# Refining a three-helix minibinder against a CBS domain protein

## The target and its site

The target was a CBS domain-containing membrane protein from Frankiaceae; the sequence used may cover only one domain of it. CBS domains are small modules that usually occur in pairs, and many bind adenine nucleotides. The binder was a 69-residue minibinder of three helices. Every structure and every outcome described here was computed, and nothing was measured at the bench.

Target: MRAGELMTRKLSIVTPDVPVKDVARLLALRGIGAVPVVSAQGELVGIVTEADFIALEARPDSRLHARRDRNPRPAAPGTVGELMSSPVVTARVDTDIADIVGVMLAQHISRVPILDEAGMLVGIISRSDLLRLLARPDQTVAQDVRAAVEAAGVHGSPHIEVLHGRVRISNLGVFDADASDLAVLRRLVCDVPGVLGLEIAQPIGAAGASGREAGR

Starting design: SRERFIEKVRLISEVSKLIQEVADKVSPEELERFFEIWDDLIEYMGNPLDVNVEELEELKRELEEVLRR

Backbone model:
Amino acid sequence: MRAGELMTRKLSIVTPDVPVKDVARLLALRGIGAVPVVSAQGELVGIVTEADFIALEARPDSRLHARRDRNPRPAAPGTVGELMSSPVVTARVDTDIADIVGVMLAQHISRVPILDEAGMLVGIISRSDLLRLLARPDQTVAQDVRAAVEAAGVHGSPHIEVLHGRVRISNLGVFDADASDLAVLRRLVCDVPGVLGLEIAQPIGAAGASGREAGR
Amino acid sequence: SRERFIEKVRLISEVSKLIQEVADKVSPEELERFFEIWDDLIEYMGNPLDVNVEELEELKRELEEVLRR
Repeated sequence: MRAGELMTRKLSIVTPDVPVKDVARLLALRGIGAVPVVSAQGELVGIVTEADFIALEARPDSRLHARRDRNPRPAAPGTVGELMSSPVVTARVDTDIADIVGVMLAQHISRVPILDEAGMLVGIISRSDLLRLLARPDQTVAQDVRAAVEAAGVHGSPHIEVLHGRVRISNLGVFDADASDLAVLRRLVCDVPGVLGLEIAQPIGAAGASGREAGR
Repeated sequence: SRERFIEKVRLISEVSKLIQEVADKVSPEELERFFEIWDDLIEYMGNPLDVNVEELEELKRELEEVLRR
């Protein structure tokens, strides 16, 4: 599964000059934990998270955030540009979901903005979206993969293994030697919820005894 | 398109600035409309792809009229 297949395309966005209060309102109304920050030129320049609001409330110089009963008008509440996290860890539309999971775990982040080839923001992936996919039992994913393999027109008895959402298909036989049939199979299997990666192993022994005892 | 997206982002920024400038100048009779405009901006930031440039320009014009009075 690639980022473009999982990502949320209905993006909320803010600009660096938006008041922090308006971002807090947006996060609450949408029930989201983060929002990307986009420049007037359309470039991704940062991200604002719930954690950034906690850091703002703790600032010694923020009169509003130190006292609940204070009138916020005398103190400047700050802008998104002052609050946002930068630089932003991003991925491309064609990035494998397994790599995004790896980056989130390694860098302790919960959201990854997704860029197209021109560097334009086109989506976002959250940790909760990935966790829902990872929570599917491998046996359930394998059953759905077998159904997808059958829908692709595979009539043999291919071997299907699933481990942590990573699918390996072997023993496909002659049916899948055609590149167009293999592409249909890849598409149908990769569309199964919980499939994080797909490997199709080549047949063993197809060329001859002396040269083809190697594994898959 | 990319051009339309960039235009929307620019207008969102301009409307946000205008809302802050107008906030102290809104009469009691205008308060309901002012909060509607502010709510519209928050919604447009929440889903900018579903908003056209003309809607954002209309909000901008309304706020600019308040400033001129």

The site combined a greasy centre with a charged rim. On the target, I13, V14, V18, V38, L121 and M120 offered apolar surface, while K10, D17, D22, R25 and R30 supplied charge. In the starting design, binder helix 1 laid F5 and V9 over the apolar part and hydrogen-bonded D17 through S13. Helix 2 brought W38 to D22 and D39 to R25, and the loop after it ran past S12 and I13. Each step below was compared with the current lead, and a replacement was kept only if it improved on that lead.

## The loop after helix 2

The first step tested E43G, in the loop that follows helix 2. Predicted binding was reduced. In the starting design, the backbone of E43 hydrogen-bonded target R30; with glycine, the model gave no dependable placement of the binder. Glycine makes a chain more flexible, which may have loosened this stretch. The starting design remained the current lead.

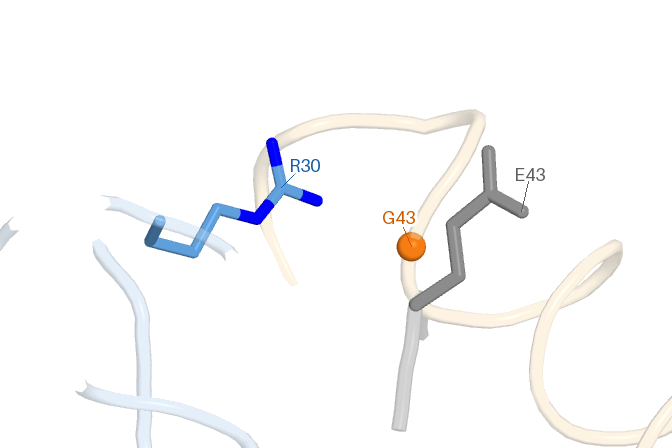
E43G beside target R30, with the old side chain in gray, the new one in orange and the target in blue; the variant is laid onto the earlier design's pose. Only one of the repeated predictions is pictured each time, with dashes for its possible hydrogen bonds; the text goes by what most predictions agree on, which may be fewer bonds.

P48L came next, a few residues along the same loop. It underperformed the current lead in silico. P48 had rested against target I13, and no trustworthy pose was returned for the leucine version. Leucine is also apolar, so a loss of greasiness is an unlikely cause; the loss of proline's rigidity is a possible one. The lead did not change.

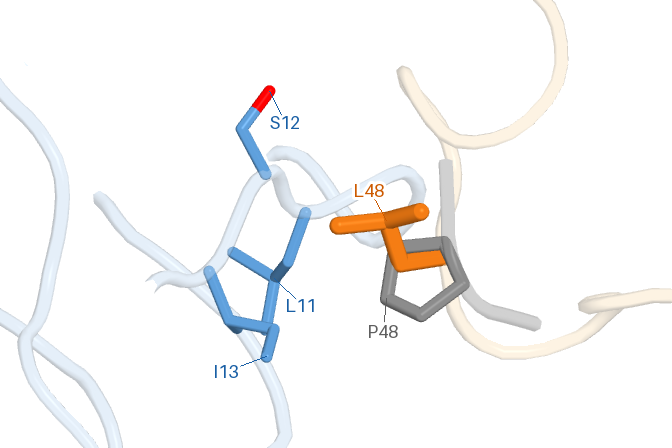
P48L near target L11, S12 and I13, with the variant laid onto the earlier design's pose.

The following step returned to position 43 with E43P. Again predicted binding was reduced, and again the interface could not be placed reliably. Proline stiffens a chain where glycine loosens it, yet both took away the acidic side chain and both altered the backbone that had met R30. Either change could be responsible. The starting design was retained.

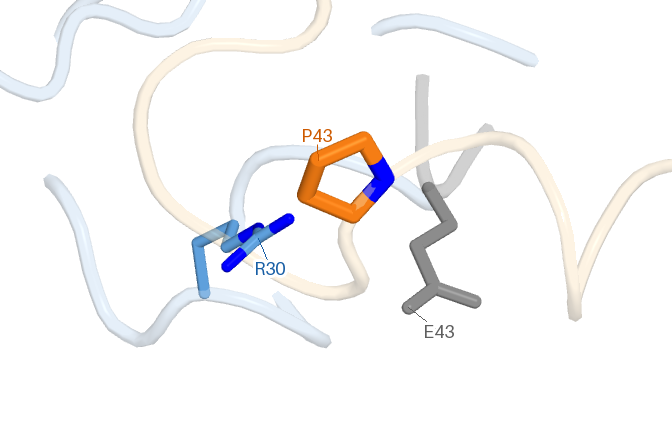
E43P beside target R30, with the variant laid onto the earlier design's pose.

## The middle of helix 1

S13R placed a long, basic side chain at the centre of helix 1. The variant underperformed the current lead in silico. S13 had packed against target T15 and hydrogen-bonded D17, whereas the arginine version had no well-defined pose. A positive charge might have been expected to suit D17, so the likelier problem was bulk in a space that had held a small serine. The lead stood.

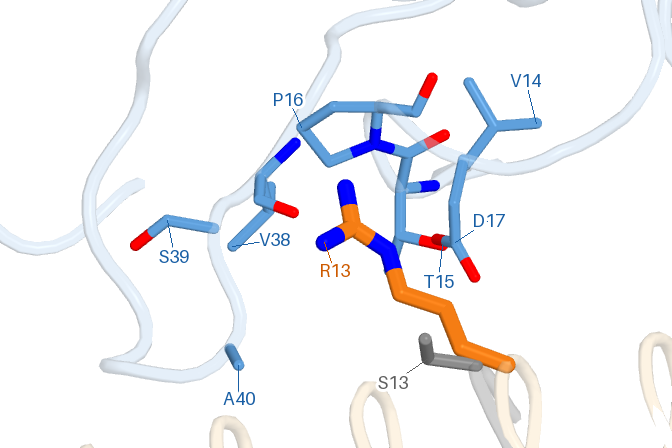
S13R among target residues V14, T15, D17, V38 and S39, with the variant laid onto the earlier design's pose.

One turn earlier on the helix, R10H was tried. Predicted binding was reduced here too. R10 had made only a marginal contact with target A40, and the model could not settle the histidine version at the interface. So slight a contact does not explain the result. The starting design was still the one to beat.

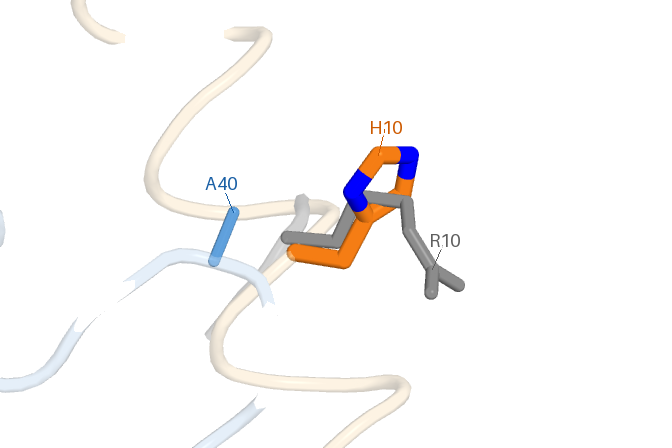
R10H near target A40.

## Position 52, and serine 13 again

N52P changed a loop residue that did not touch the target in any lasting way. Predicted binding was improved, and the replacement was carried forward. Proline made no steady contact either, so the interface itself offers no explanation; a stiffer loop that better held the binder's shape is one possibility. The current lead now contained N52P.

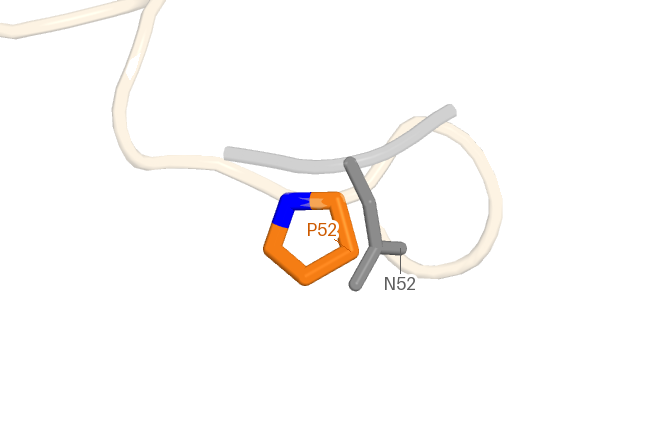
N52P in its loop, with no target residue close enough to be drawn.

On this new background, S13E put an acid where S13 met T15 and D17. Predicted binding fell by a large margin, and no credible pose emerged. Glutamate shares arginine's extra length, and it also brings a negative charge towards the negative D17, which probably added repulsion to crowding. The N52P design stayed in front.

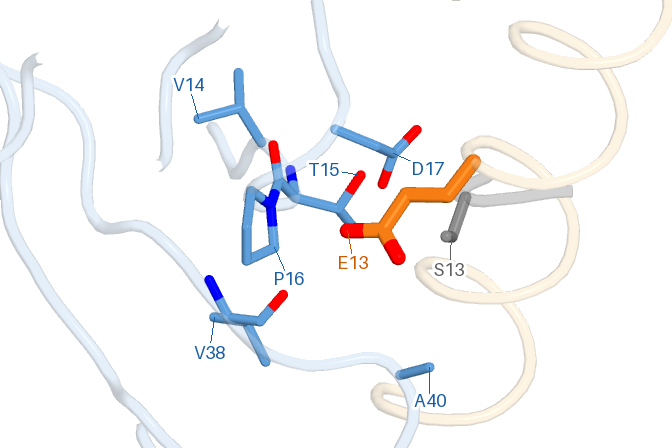
S13E among target residues V14, T15, D17, V38 and A40, with the variant laid onto the earlier design's pose.

## Residue 45 and the ends of helix 1

M45S replaced a large apolar loop residue with a small polar one. The variant outperformed the current lead in silico and took its place. M45 had packed on target V14 and V18, and its backbone had paired with that of I13; S45 only grazed R9. The whole pose shifted, however. F5 gained packing on I13, V38 and G42, while R2 lost a salt bridge with D116, I6 its packing on M120, and W38 a hydrogen bond to D22. The fuller apolar burial of F5 may have outweighed those losses. The lead now carried N52P/M45S.

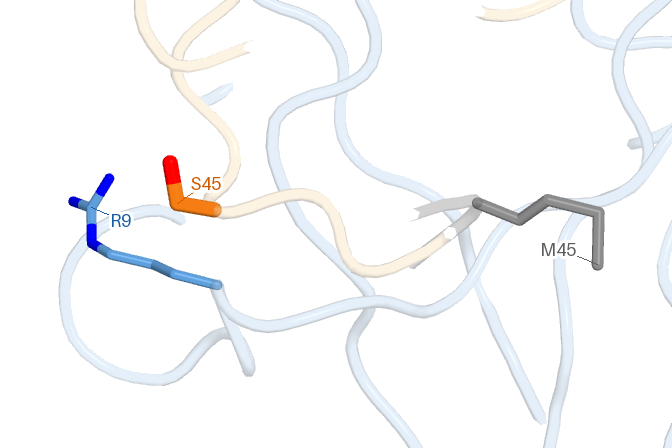
M45S near target R9, with the old binder laid onto the new pose.

S16A then removed a single hydroxyl group from helix 1. Predicted binding was reduced sharply. S16 had lain only lightly against target V18, P19 and D22, and with alanine the binder's position became uncertain. Such thin contacts do not account for a drop of this size. N52P/M45S was kept.

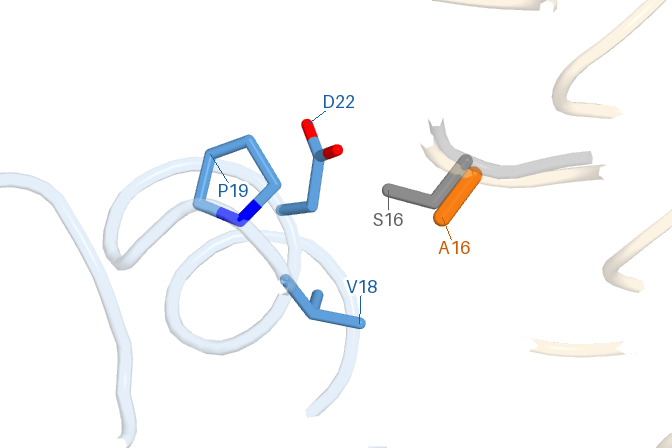
S16A near target V18, P19 and D22, with the variant laid onto the earlier design's pose.

R2Q altered the start of the same helix. It underperformed the current lead in silico by a wide margin. The side chain of R2 had hydrogen-bonded the backbone of target Q41 and packed on M120; the glutamine variant had no firm placement. Glutamine is polar too but shorter, so it may not have reached as far. The lead was unchanged.

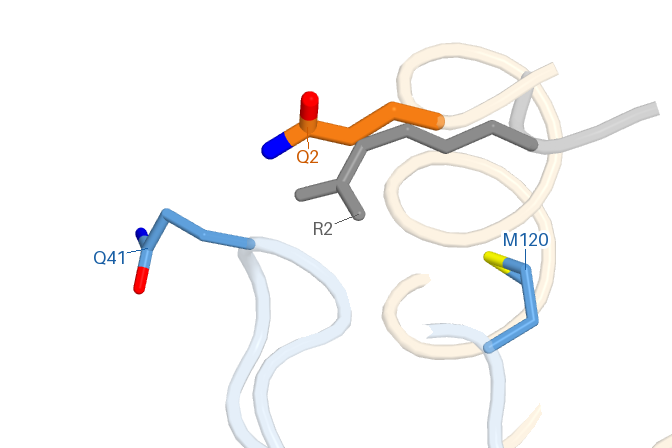
R2Q near target Q41 and M120, with the variant laid onto the earlier design's pose.

## Helix 3 and the charged face of helix 2

V66I enlarged a helix 3 side chain that had no steady contact with the target. Predicted binding was nevertheless much reduced, and the pose could not be trusted. The contacts say nothing about why; the extra bulk may have disturbed the binder's own packing. N52P/M45S continued as the lead.

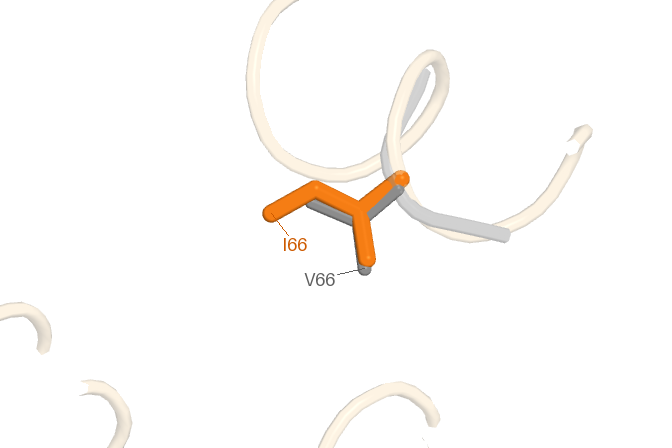
V66I on helix 3, laid onto the earlier design's pose, with no target residue close enough to be drawn.

F35H exchanged one aromatic ring for a more polar one on helix 2. Predicted binding was greatly improved, and the replacement was kept. F35 had packed on target D22 and R25; H35 held on to R25 alone, while W38 now packed on D22. A polar ring probably suits these charged neighbours better than a purely greasy one. The current lead became N52P/M45S/F35H.

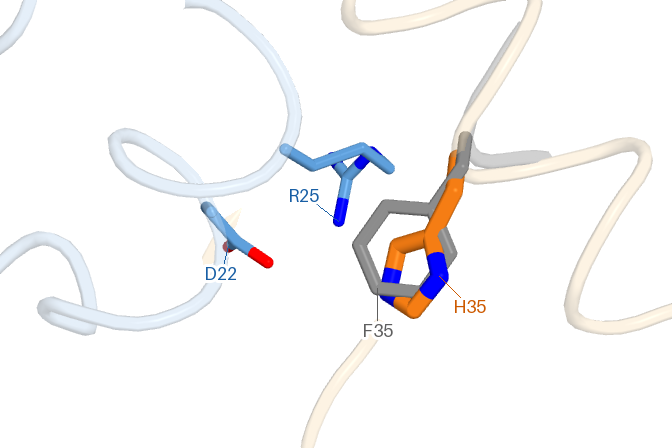
F35H near target D22 and R25.

## The apolar centre and the 42–44 segment

I12F enlarged an apolar residue on helix 1. The variant underperformed the current lead in silico, and by a large margin. I12 had packed on target I13, whereas F12 packed on V14 and T15. Elsewhere E43 gained packing on K10, but I42 lost S12, P48 lost M120, and Y44 lost its hydrogen bond to the backbone of L121. The bulkier ring may have pushed the neighbouring contacts out of register. The lead held.

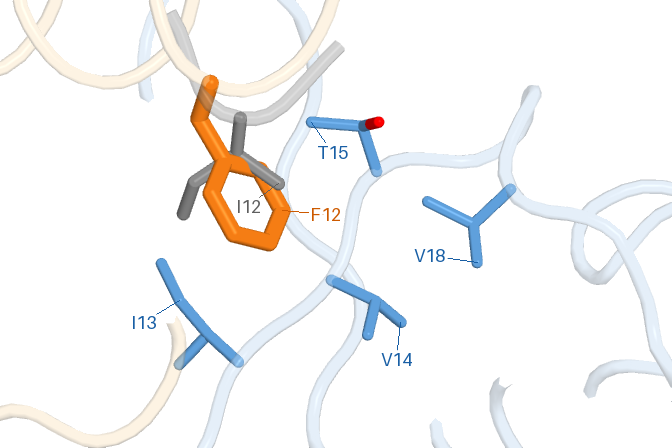
I12F among target residues I13, V14, T15 and V18.

Y44D set an acid in the loop after helix 2. Predicted binding was reduced. Y44 had packed on target I13 and L121, its side chain had hydrogen-bonded the backbone of L121, and its own backbone had paired with that of L11. D44 only brushed K10 and L11. Backbone pairings from I42 to I13 and from G46 to R9 also vanished, though D39 gained packing on R25. A small charged group is a poor substitute for an aromatic ring against apolar residues, which probably mattered. Y44 was retained.

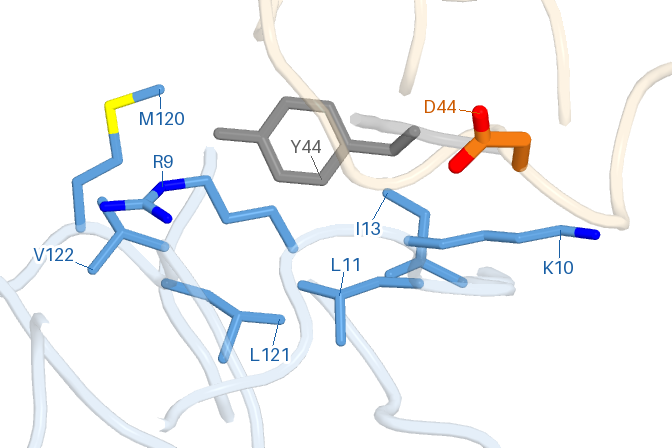
Y44D among target residues K10, L11, I13 and L121.

Q20D shortened a side chain on helix 1 and made it acidic. The change lowered predicted binding. Q20 had packed on target P19; D20 gave that up for a salt bridge with target K21. The new charge pair apparently did not repay the lost packing. The lead was not replaced.

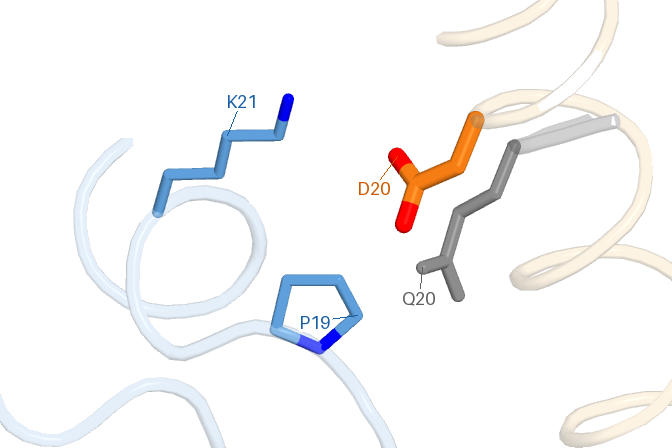
Q20D near target P19 and K21.

I42T traded an apolar side chain on helix 2 for a smaller, more polar one. Predicted binding was essentially unchanged, so the replacement was not adopted. I42 had packed on target S12 and L26; T42 hydrogen-bonded S12 instead, and the backbone pairing with I13 survived. D39 gained packing on R25, while G46 lost its pairing with R9 and P48 its packing on M120. The new polar contact may roughly have offset the lost apolar ones.

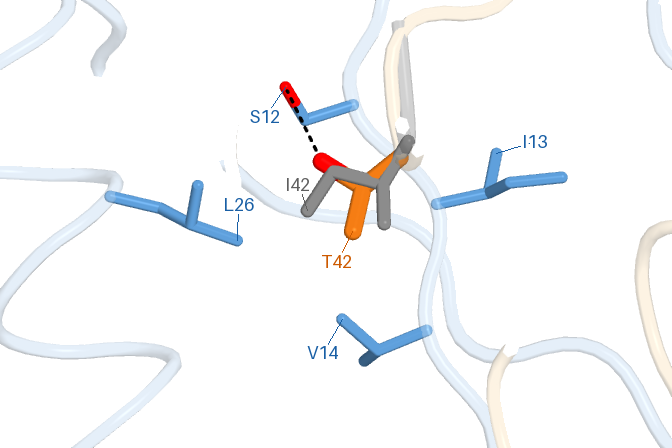
I42T near target S12, I13, V14 and L26.

The best design overall was therefore the one carrying N52P/M45S/F35H, with predicted binding far better than that of the starting design.

Best design: SRERFIEKVRLISEVSKLIQEVADKVSPEELERFHEIWDDLIEYSGNPLDVPVEELEELKRELEEVLRR

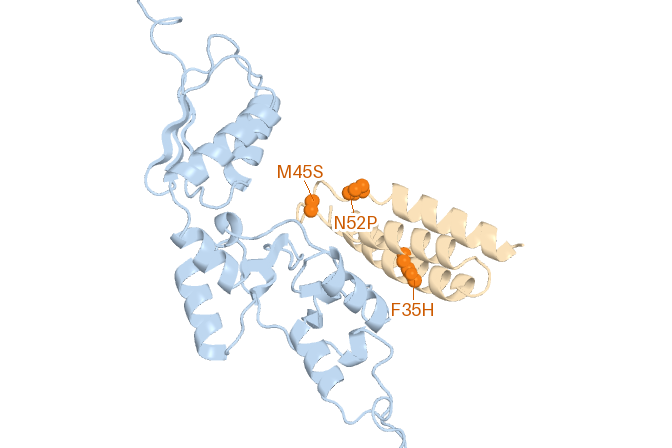
The whole final complex, with the target in pale blue, the binder in pale orange and the side chains that differ from the start as orange spheres.

## What this target wants from a binder

The predictions favor a helix 1 that lays medium-sized apolar side chains over target I13 and V38. F5, V9 and I12 do this in the best design, though only I12 was tested, and phenylalanine was too much there. Position 13 favors a small polar residue beside T15 and D17: both longer side chains fared worse, whichever charge they carried. Position 2 favors arginine's reach towards Q41, and position 20 favors glutamine over a shorter acid.

On helix 2, D39 and D40 pair with target R25 and R30, a sensible match of charge that was never tested directly. Histidine is preferred to phenylalanine at position 35, while position 42 accepts either isoleucine or threonine. In the loop, Y44 serves both the apolar patch and the backbone of L121, and an acid there should be avoided. So should glycine or proline at position 43, and leucine at position 48.

Serine at position 45 was favored over methionine, but the pose moved with it, so the benefit cannot be assigned to any single contact. The effects at positions 10, 16, 52 and 66 also lack an explanation in the contacts. They are a reminder that residues with little or no hold on the target can still matter to the prediction.